Scientist: The target is chaperone modulatory protein CbpM from Betaproteobacteria: MSEHEIKTQFTLEELARLCAVEQEWVVHHVEEGLLIAAAGEPRFTVTTLVRARRIRQIERDYDAVPELAALVADLLEELDARRSHSR

The starting nanobody, numbered sequentially like the target, is: QVQLVESGGGSVQAGGSLRLSCAASGSISGFITLAWFRQAPGKGREGVAVIRLLTGEYDAVKGRFTISQDNAKNTLYLQMNSLKPEDTAMYYCAARGSGGRILRRYGGPGSYYWGQGTQVTVSS

Here is the predicted structure of the unmutated complex.
């Protein structure tokens, strides 16, 4: 698939919808430092979408507090990054 | 890193007005919160007005104060009307980015960036 056809930026409304959460959930997680809002509009990237879905899933599946879910998301992202660099 | 510089402070008689400005060295469009705080001698720093950029909410704790921004000029404003002696304080502009990762939250971005402050003195 061509990269110029891939949606890479999302509004608050779109991110919340794609994560099946309320917009307030997203706002709370950004304000707590658990998600990133990028400069410019739209404020959210595909990286944030992937992370937000991971956090939501961990919160729901394990009844985790947001900080713990975000820590697990951090660790998963670190593992993904090491896989790109291992050789 | 962003540097914030306040200006517009000074001495004014009660009932007067002042407009504070805060210039940023970088774009403020990437932040999630823009705010003014103040600190009177012997007191803690308290919030005065805030812009929550994700929701578009503008709020001020006093009806006499109005927060605004000019994103094209990277500038935050506080309009203060009907000033009272109790408004005497050092006023600070502040901006908050998003942190994004919990490990970095303890020592990384997501905290407020602070200006040096500008003194406002209201005489009776």
């Amino acid at each position: 698939m061509s990269e110029h056809e891939i949606k890479t930026q999302f509004t608050l409304e779109e991110l919340a919808r794609l994560c099946a959460v309320e917009q307030e959930w997203v706002v709370h997680h950004v304000e707590e430092g658990l998600l990133i809002a990028a400069a410019g509009e739209p404020r959210f990237t595909v990286t944030t979408l992937v992370r937000a879905r991971r956090i939501r899933q961990i919160e729901r599946d394990y009844d985790a507090v947001p900080e713990l879910a975000a820590l697990v998301a951090d660790l998963l992202e670190e593992l993904d990054a090491r896989r790109s660099h291992s050789r | 890193q962003v540097q914030l510089v306040e200006s517009g402070g000074g001495s004014v008689q009660a009932g007067g007005s002042l407009r504070l400005s805060c210039a940023a060295s970088g774009s403020i469009s990437g932040f999630i919160t823009l705010a003014w705080f103040r600190q009177a001698p012997g007191k803690g720093r308290e919030g005065v007005a805030v812009i929550r950029l994700l929701t578009g909410e503008y709020d001020a704790v006093k009806g006499r104060f109005t927060i605004s921004q000019d994103n094209a000029k990277n500038t935050l404003y506080l309009q203060m009307n009907s000033l009272k002696p109790e408004d005497t304080a050092m006023y600070y502009c502040a901006a908050r980015g998003s942190g994004g990762r919990i490990l970095r939250r303890y020592g990384g971005p997501g905290s407020y960036y602070w200006g040096q402050g500008t003194q406002v003195t209201v005489s009776s």

Colleague: All structures and outcomes here are computed predictions about the interface, not measurements.

Scientist: The first round makes F31M and S98I. True or false: the binder now binds less well than the starting design, our reference.

Colleague: True, predicted binding is far weaker. Originally, the backbone of binder Phe31 hydrogen-bonds to target Arg43, while binder Ser98 rests against target Ile36 and hydrogen-bonds to Ala37's backbone. Isoleucine lacks serine's hydroxyl, which may matter, but the variant has no reliable pose to inspect.

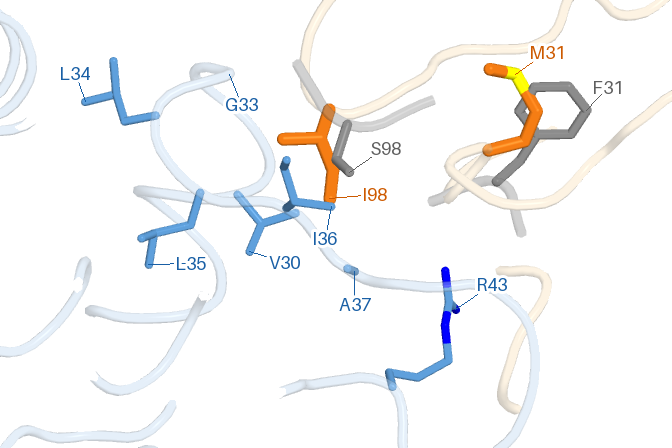
S98I and F31M laid onto the earlier pose near target Ile36, Ala37 and Arg43, with old side chains gray, new ones orange and target residues blue. The close-ups each come from a single predicted structure, whose polar contacts are dashed; some don't hold up in repeat predictions, and the text doesn't count them.

Scientist: Would you expect T55L, G107R and G108R to help engage the target?

Colleague: Yes, they should help greatly, and this becomes the reference. Neither glycine held a steady contact. In a shifted pose, binder Arg107 lies against target Gly33, Leu34 and Arg51 and forms salt bridges with Asp74 and Glu77, plausibly outweighing repulsion from Arg51. Binder Arg108 only grazes the target, Leu55 keeps threonine's contact with target Val27, and binder Arg52 gains a bridge to target Glu24. No single mutation can claim the credit.

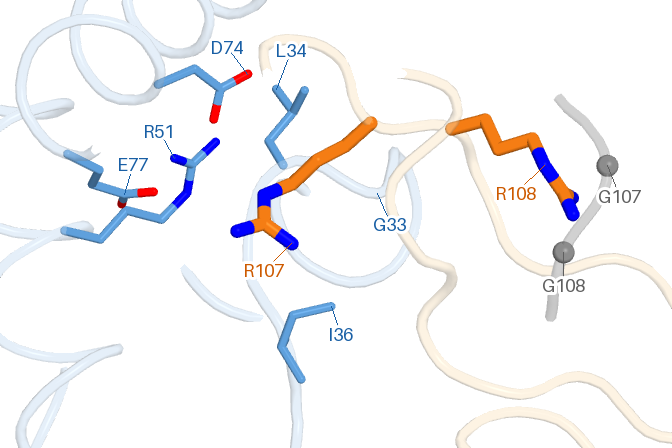
G107R and G108R near target Leu34, Arg51, Asp74 and Glu77, with the old binder laid onto the new pose.

Scientist: Tell me what G30R, F31N and I32V do to affinity.

Colleague: They lower predicted affinity sharply, so we keep the reference. Binder positions 30 and 31 both lose their backbone hydrogen bonds to target Arg43, and the pose shifts. Binder Val32 still meets target Val30 and Glu31, so I suspect the disturbed loop backbone.

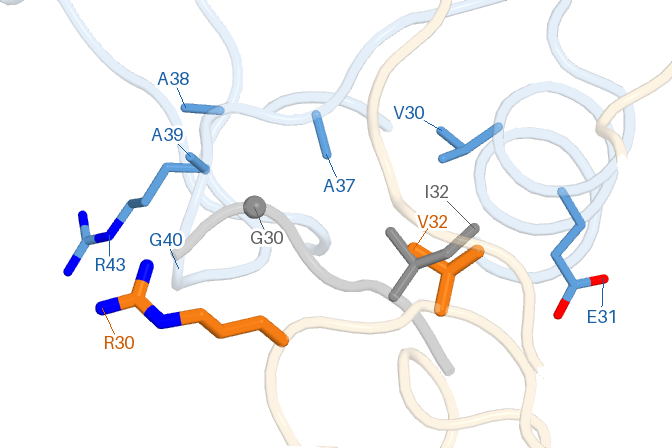
I32V and G30R near target Val30, Glu31, Gly40 and Arg43.

Scientist: True or false: G30S, L55T and R96A weaken binding.

Colleague: True, the modelled loss is large, and no dependable pose emerges. In the reference, binder Gly30 bonds to target Arg43, Leu55 covers target Val27, and Arg96 brushes target Glu31. Any of the three could be responsible.

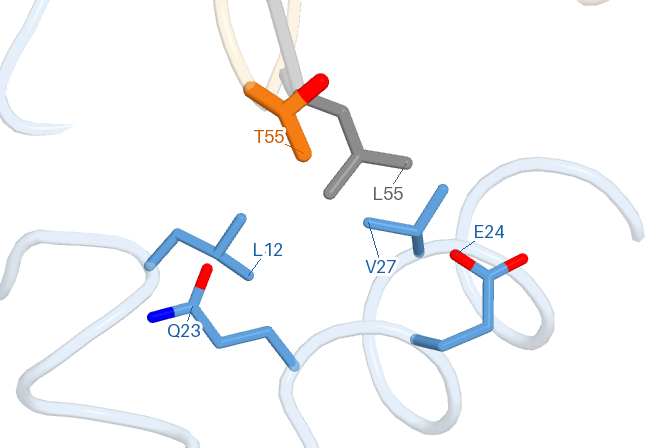
L55T near target Gln23, Glu24 and Val27.

Scientist: Would L54V, R101Y and R104K help?

Colleague: No, they should hinder engagement badly. Binder Leu54 nestles among target Val27, Val30, Ala37, Arg43 and Phe44, a largely hydrophobic patch that shorter valine may underfill. Tyrosine cannot reproduce binder Arg101's salt bridge to target Glu77, though lysine might preserve Arg104's to Glu78. The new pose is too uncertain to check.

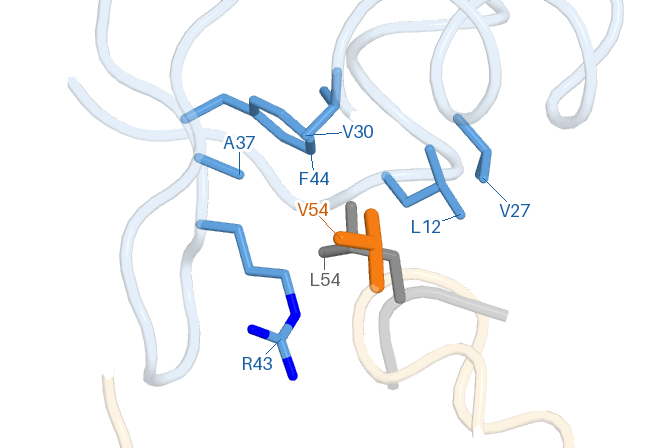
L54V among target Val27, Val30, Ala37, Arg43 and Phe44.

Scientist: What do S29D and Y58E do to affinity?

Colleague: They raise it in the prediction, and both carry forward. Binder Ser29 skimmed target Ala39 and Gly40, and aspartate also brushes Ala38 and Arg43, whose positive charge may suit it. Binder position 58 has no steady contact either way, so contacts explain little here.

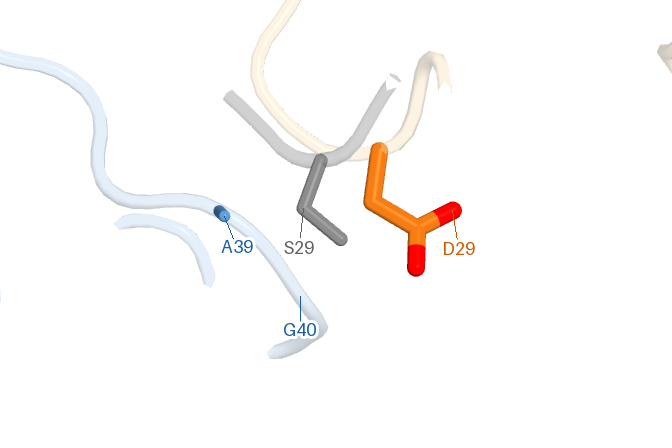
S29D beside target Ala39 and Gly40.

Scientist: True or false: with R101H and R107D, the binder falls behind the reference.

Colleague: True, it is predicted to bind far less well. Both binder arginines formed salt bridges with target Asp74. His101 still touches that residue and hydrogen-bonds to target Glu77, but Asp107 makes no lasting contact. This acidic patch probably wants positive partners.

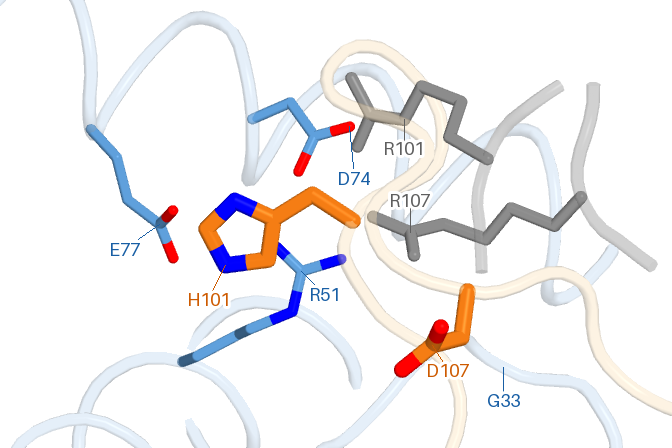
R101H and R107D near target Arg51, Asp74 and Glu77, with the old binder laid onto the new pose.

Scientist: Should L54H, L55R and R96K improve engagement?

Colleague: No, it should suffer greatly, and the binder cannot be placed with confidence. Polar side chains replace both leucines covering target Val27, likely a poor match for that greasy surface. Lysine may also miss binder Arg96's hydrogen bond to the backbone of target Glu31.

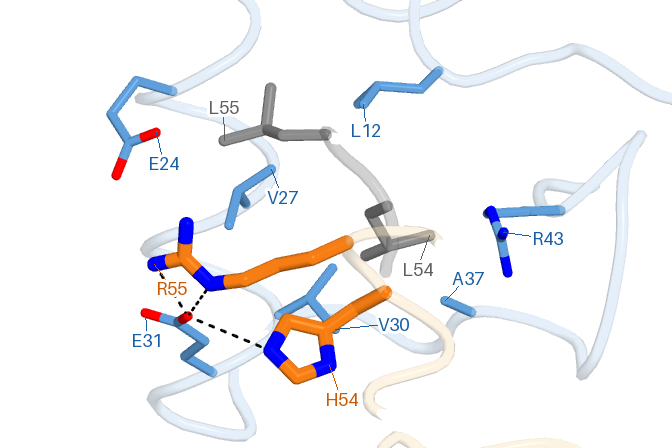
L54H and L55R near target Glu24, Val27 and Val30.

Scientist: Tell me how F31I and L54V affect affinity.

Colleague: Computed affinity drops steeply, with no trustworthy pose. Both new side chains branch close to the backbone, which might disturb binder residue 31's bond to target Arg43 or residue 54's fit in the hydrophobic patch. Neither is tested alone.

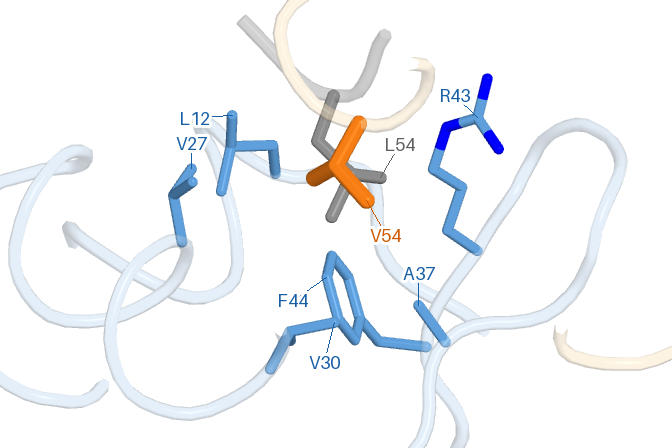
L54V near target Val27, Val30 and Phe44.

Scientist: True or false: F31L, R104G and Y106R leave the binder weaker than the reference.

Colleague: False, it is predicted to bind better and becomes the reference. Binder Leu31 keeps the backbone bond to target Arg43, and binder Asp29 gains one to target Gly40. Losing binder Arg104 removes a salt bridge with target Glu78, but also possible repulsion from target Arg82. Binder residue 106 has no steady contact before or after.

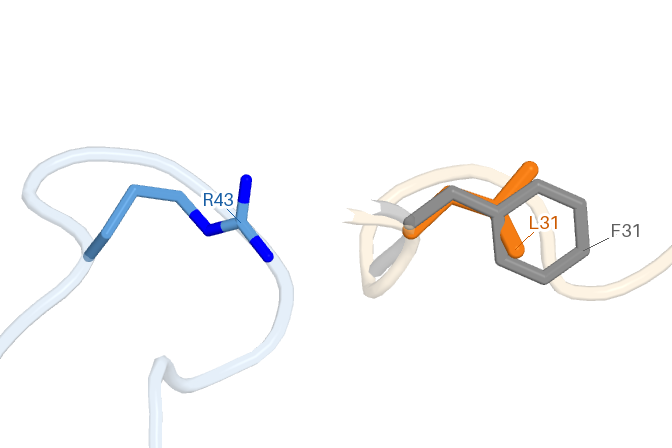
F31L beside target Arg43.

Scientist: Would you expect L54F, G99N and R101V to help?

Colleague: No, they should hurt considerably, and the pose is unresolved. Phenylalanine is hydrophobic but may be too bulky for binder Leu54's niche. Asparagine could crowd the spot where binder Gly99 skims target Val30, Gly33 and Ile36, and valine cannot replace binder Arg101's bridge to target Asp74.

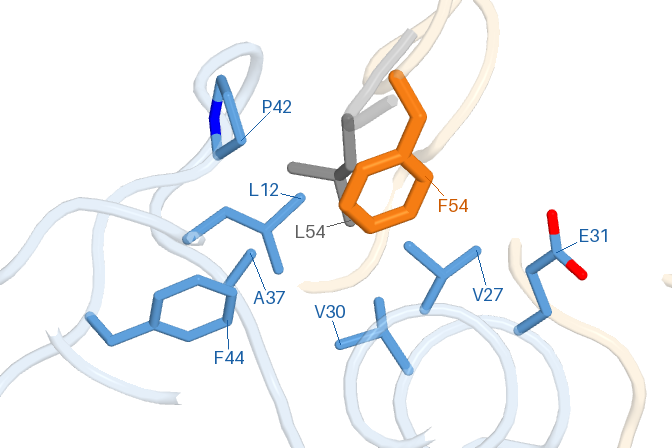
L54F near target Val27, Val30 and Phe44.

Scientist: What happens to affinity with G30F, R96H and P109H?

Colleague: It is expected to fall a long way. Binder Phe30 leans on target Ala39 but loses glycine's bond to Arg43, and binder Asp29 lets go of target Gly40. Binder His96 touches target Glu31 without arginine's hydrogen bond, while His109 meets target Glu32 as proline did. The lost hydrogen bonds are likely culprits.

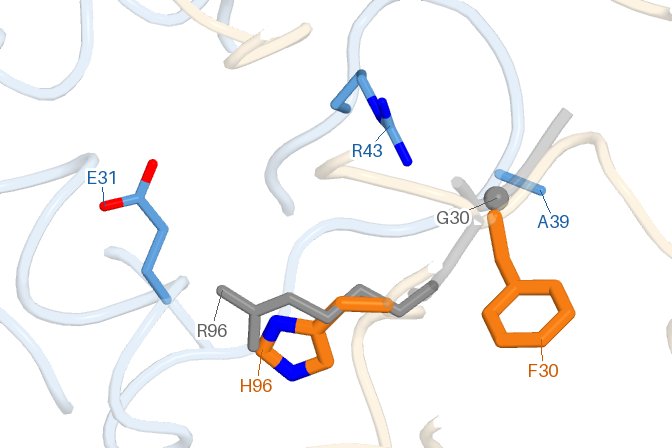
G30F and R96H near target Glu31, Ala39 and Arg43.

Scientist: True or false: L55T, R106Y and R107G reduce binding.

Colleague: True, by a wide predicted margin. Gly107 gives up all of binder Arg107's contacts, including the bridge to target Asp74, and the pose moves. Binder Thr55 keeps target Val27 but loses Gln23, and residue 106 still has no steady partner.

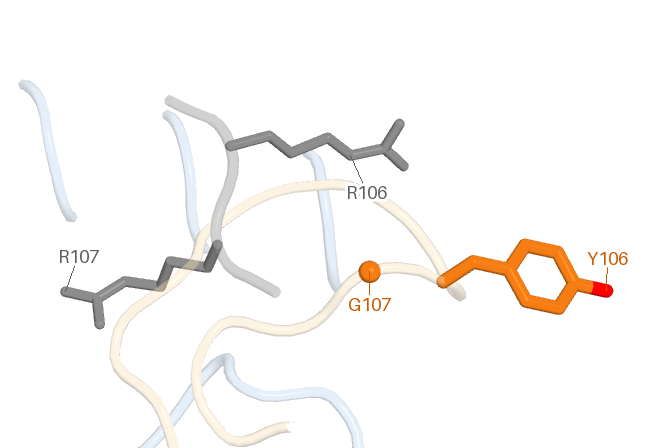
R107G and R106Y, with the old binder laid onto the new pose and no target residue close enough to draw.

Scientist: Would I32A, R107N and R108K aid engagement?

Colleague: No, they should set it far back. Neutral Asn107 loses binder Arg107's hold on target Asp74, and in the altered pose binder Asp29 and Gly30 lose their backbone bonds. Binder Ala32 still meets target Val30 and Glu31, while residue 108 merely trades glancing contacts.

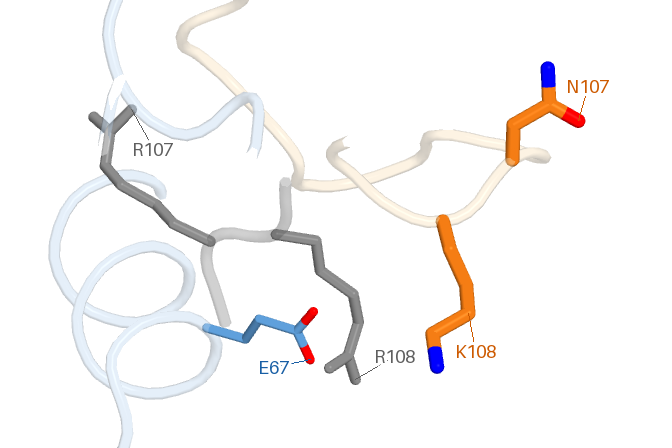
R107N and R108K near target Glu67, with the old binder laid onto the new pose.

Scientist: Tell me what R52G, L54Q and L55F do to affinity.

Colleague: They cut predicted affinity heavily and leave no credible pose. Glycine cannot make binder Arg52's salt bridges to target Glu24 and Glu31. Glutamine brings polarity to the hydrophobic patch, and phenylalanine may fit poorly against target Gln23 and Val27.

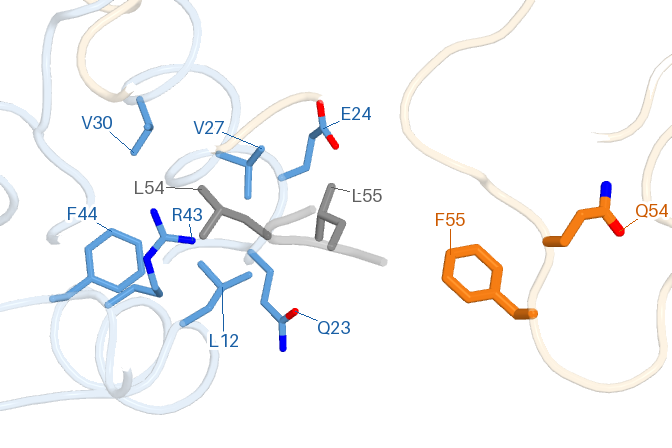
L54Q and L55F laid onto the earlier pose near target Gln23, Val27, Val30 and Phe44.

Scientist: True or false: with G30E and R107L, the binder no longer matches the reference.

Colleague: True, modelled binding is much weaker, and the pose shifts. Binder Glu30 retains the backbone bond to target Arg43, but Leu107 keeps none of arginine's contacts, suggesting that hydrophobic bulk cannot replace its charge and reach.

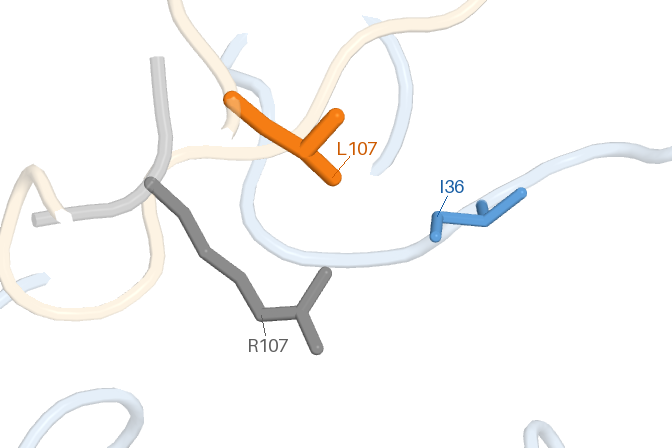
R107L near target Ile36, with the old binder laid onto the new pose.

Scientist: Which design is best overall?

Colleague: The reference from round ten, predicted to bind far better than the start. It carries S29D, F31L, T55L, Y58E, R104G, Y106R, G107R and G108R: QVQLVESGGGSVQAGGSLRLSCAASGSIDGLITLAWFRQAPGKGREGVAVIRLLLGEEDAVKGRFTISQDNAKNTLYLQMNSLKPEDTAMYYCAARGSGGRILGRRRRPGSYYWGQGTQVTVSS

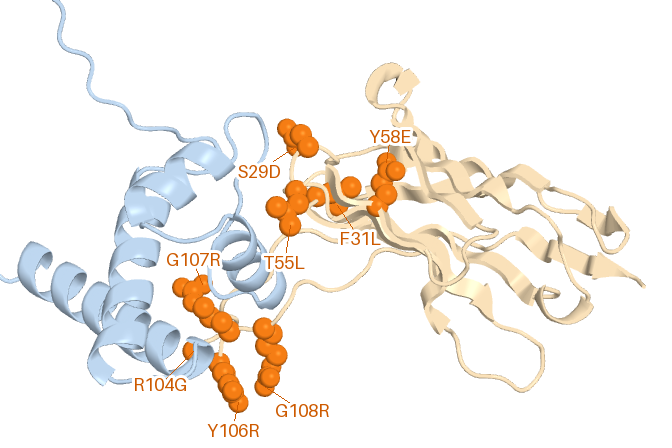
The final complex, with the target pale blue, the binder pale orange and side chains that differ from the start as orange spheres.

Scientist: So what does this target want from a binder?

Colleague: The predictions favor positive charge facing its acidic residues: binder Arg101 and Arg107 at target Asp74, and Arg52 at Glu24 and Glu31. They favor leucines at binder positions 54 and 55 over the hydrophobic patch around target Val27. Hydrogen bonds complete the interface, from the backbone of binder residues 29 to 31 to target Gly40 and Arg43, and from binder Arg96 and Ser98 to the target's backbone.

They disfavor removing those arginines, adding a side chain at binder Gly30, or making Leu54 smaller, larger or polar. Since mutations always come in groups, these are inferences from recurring patterns.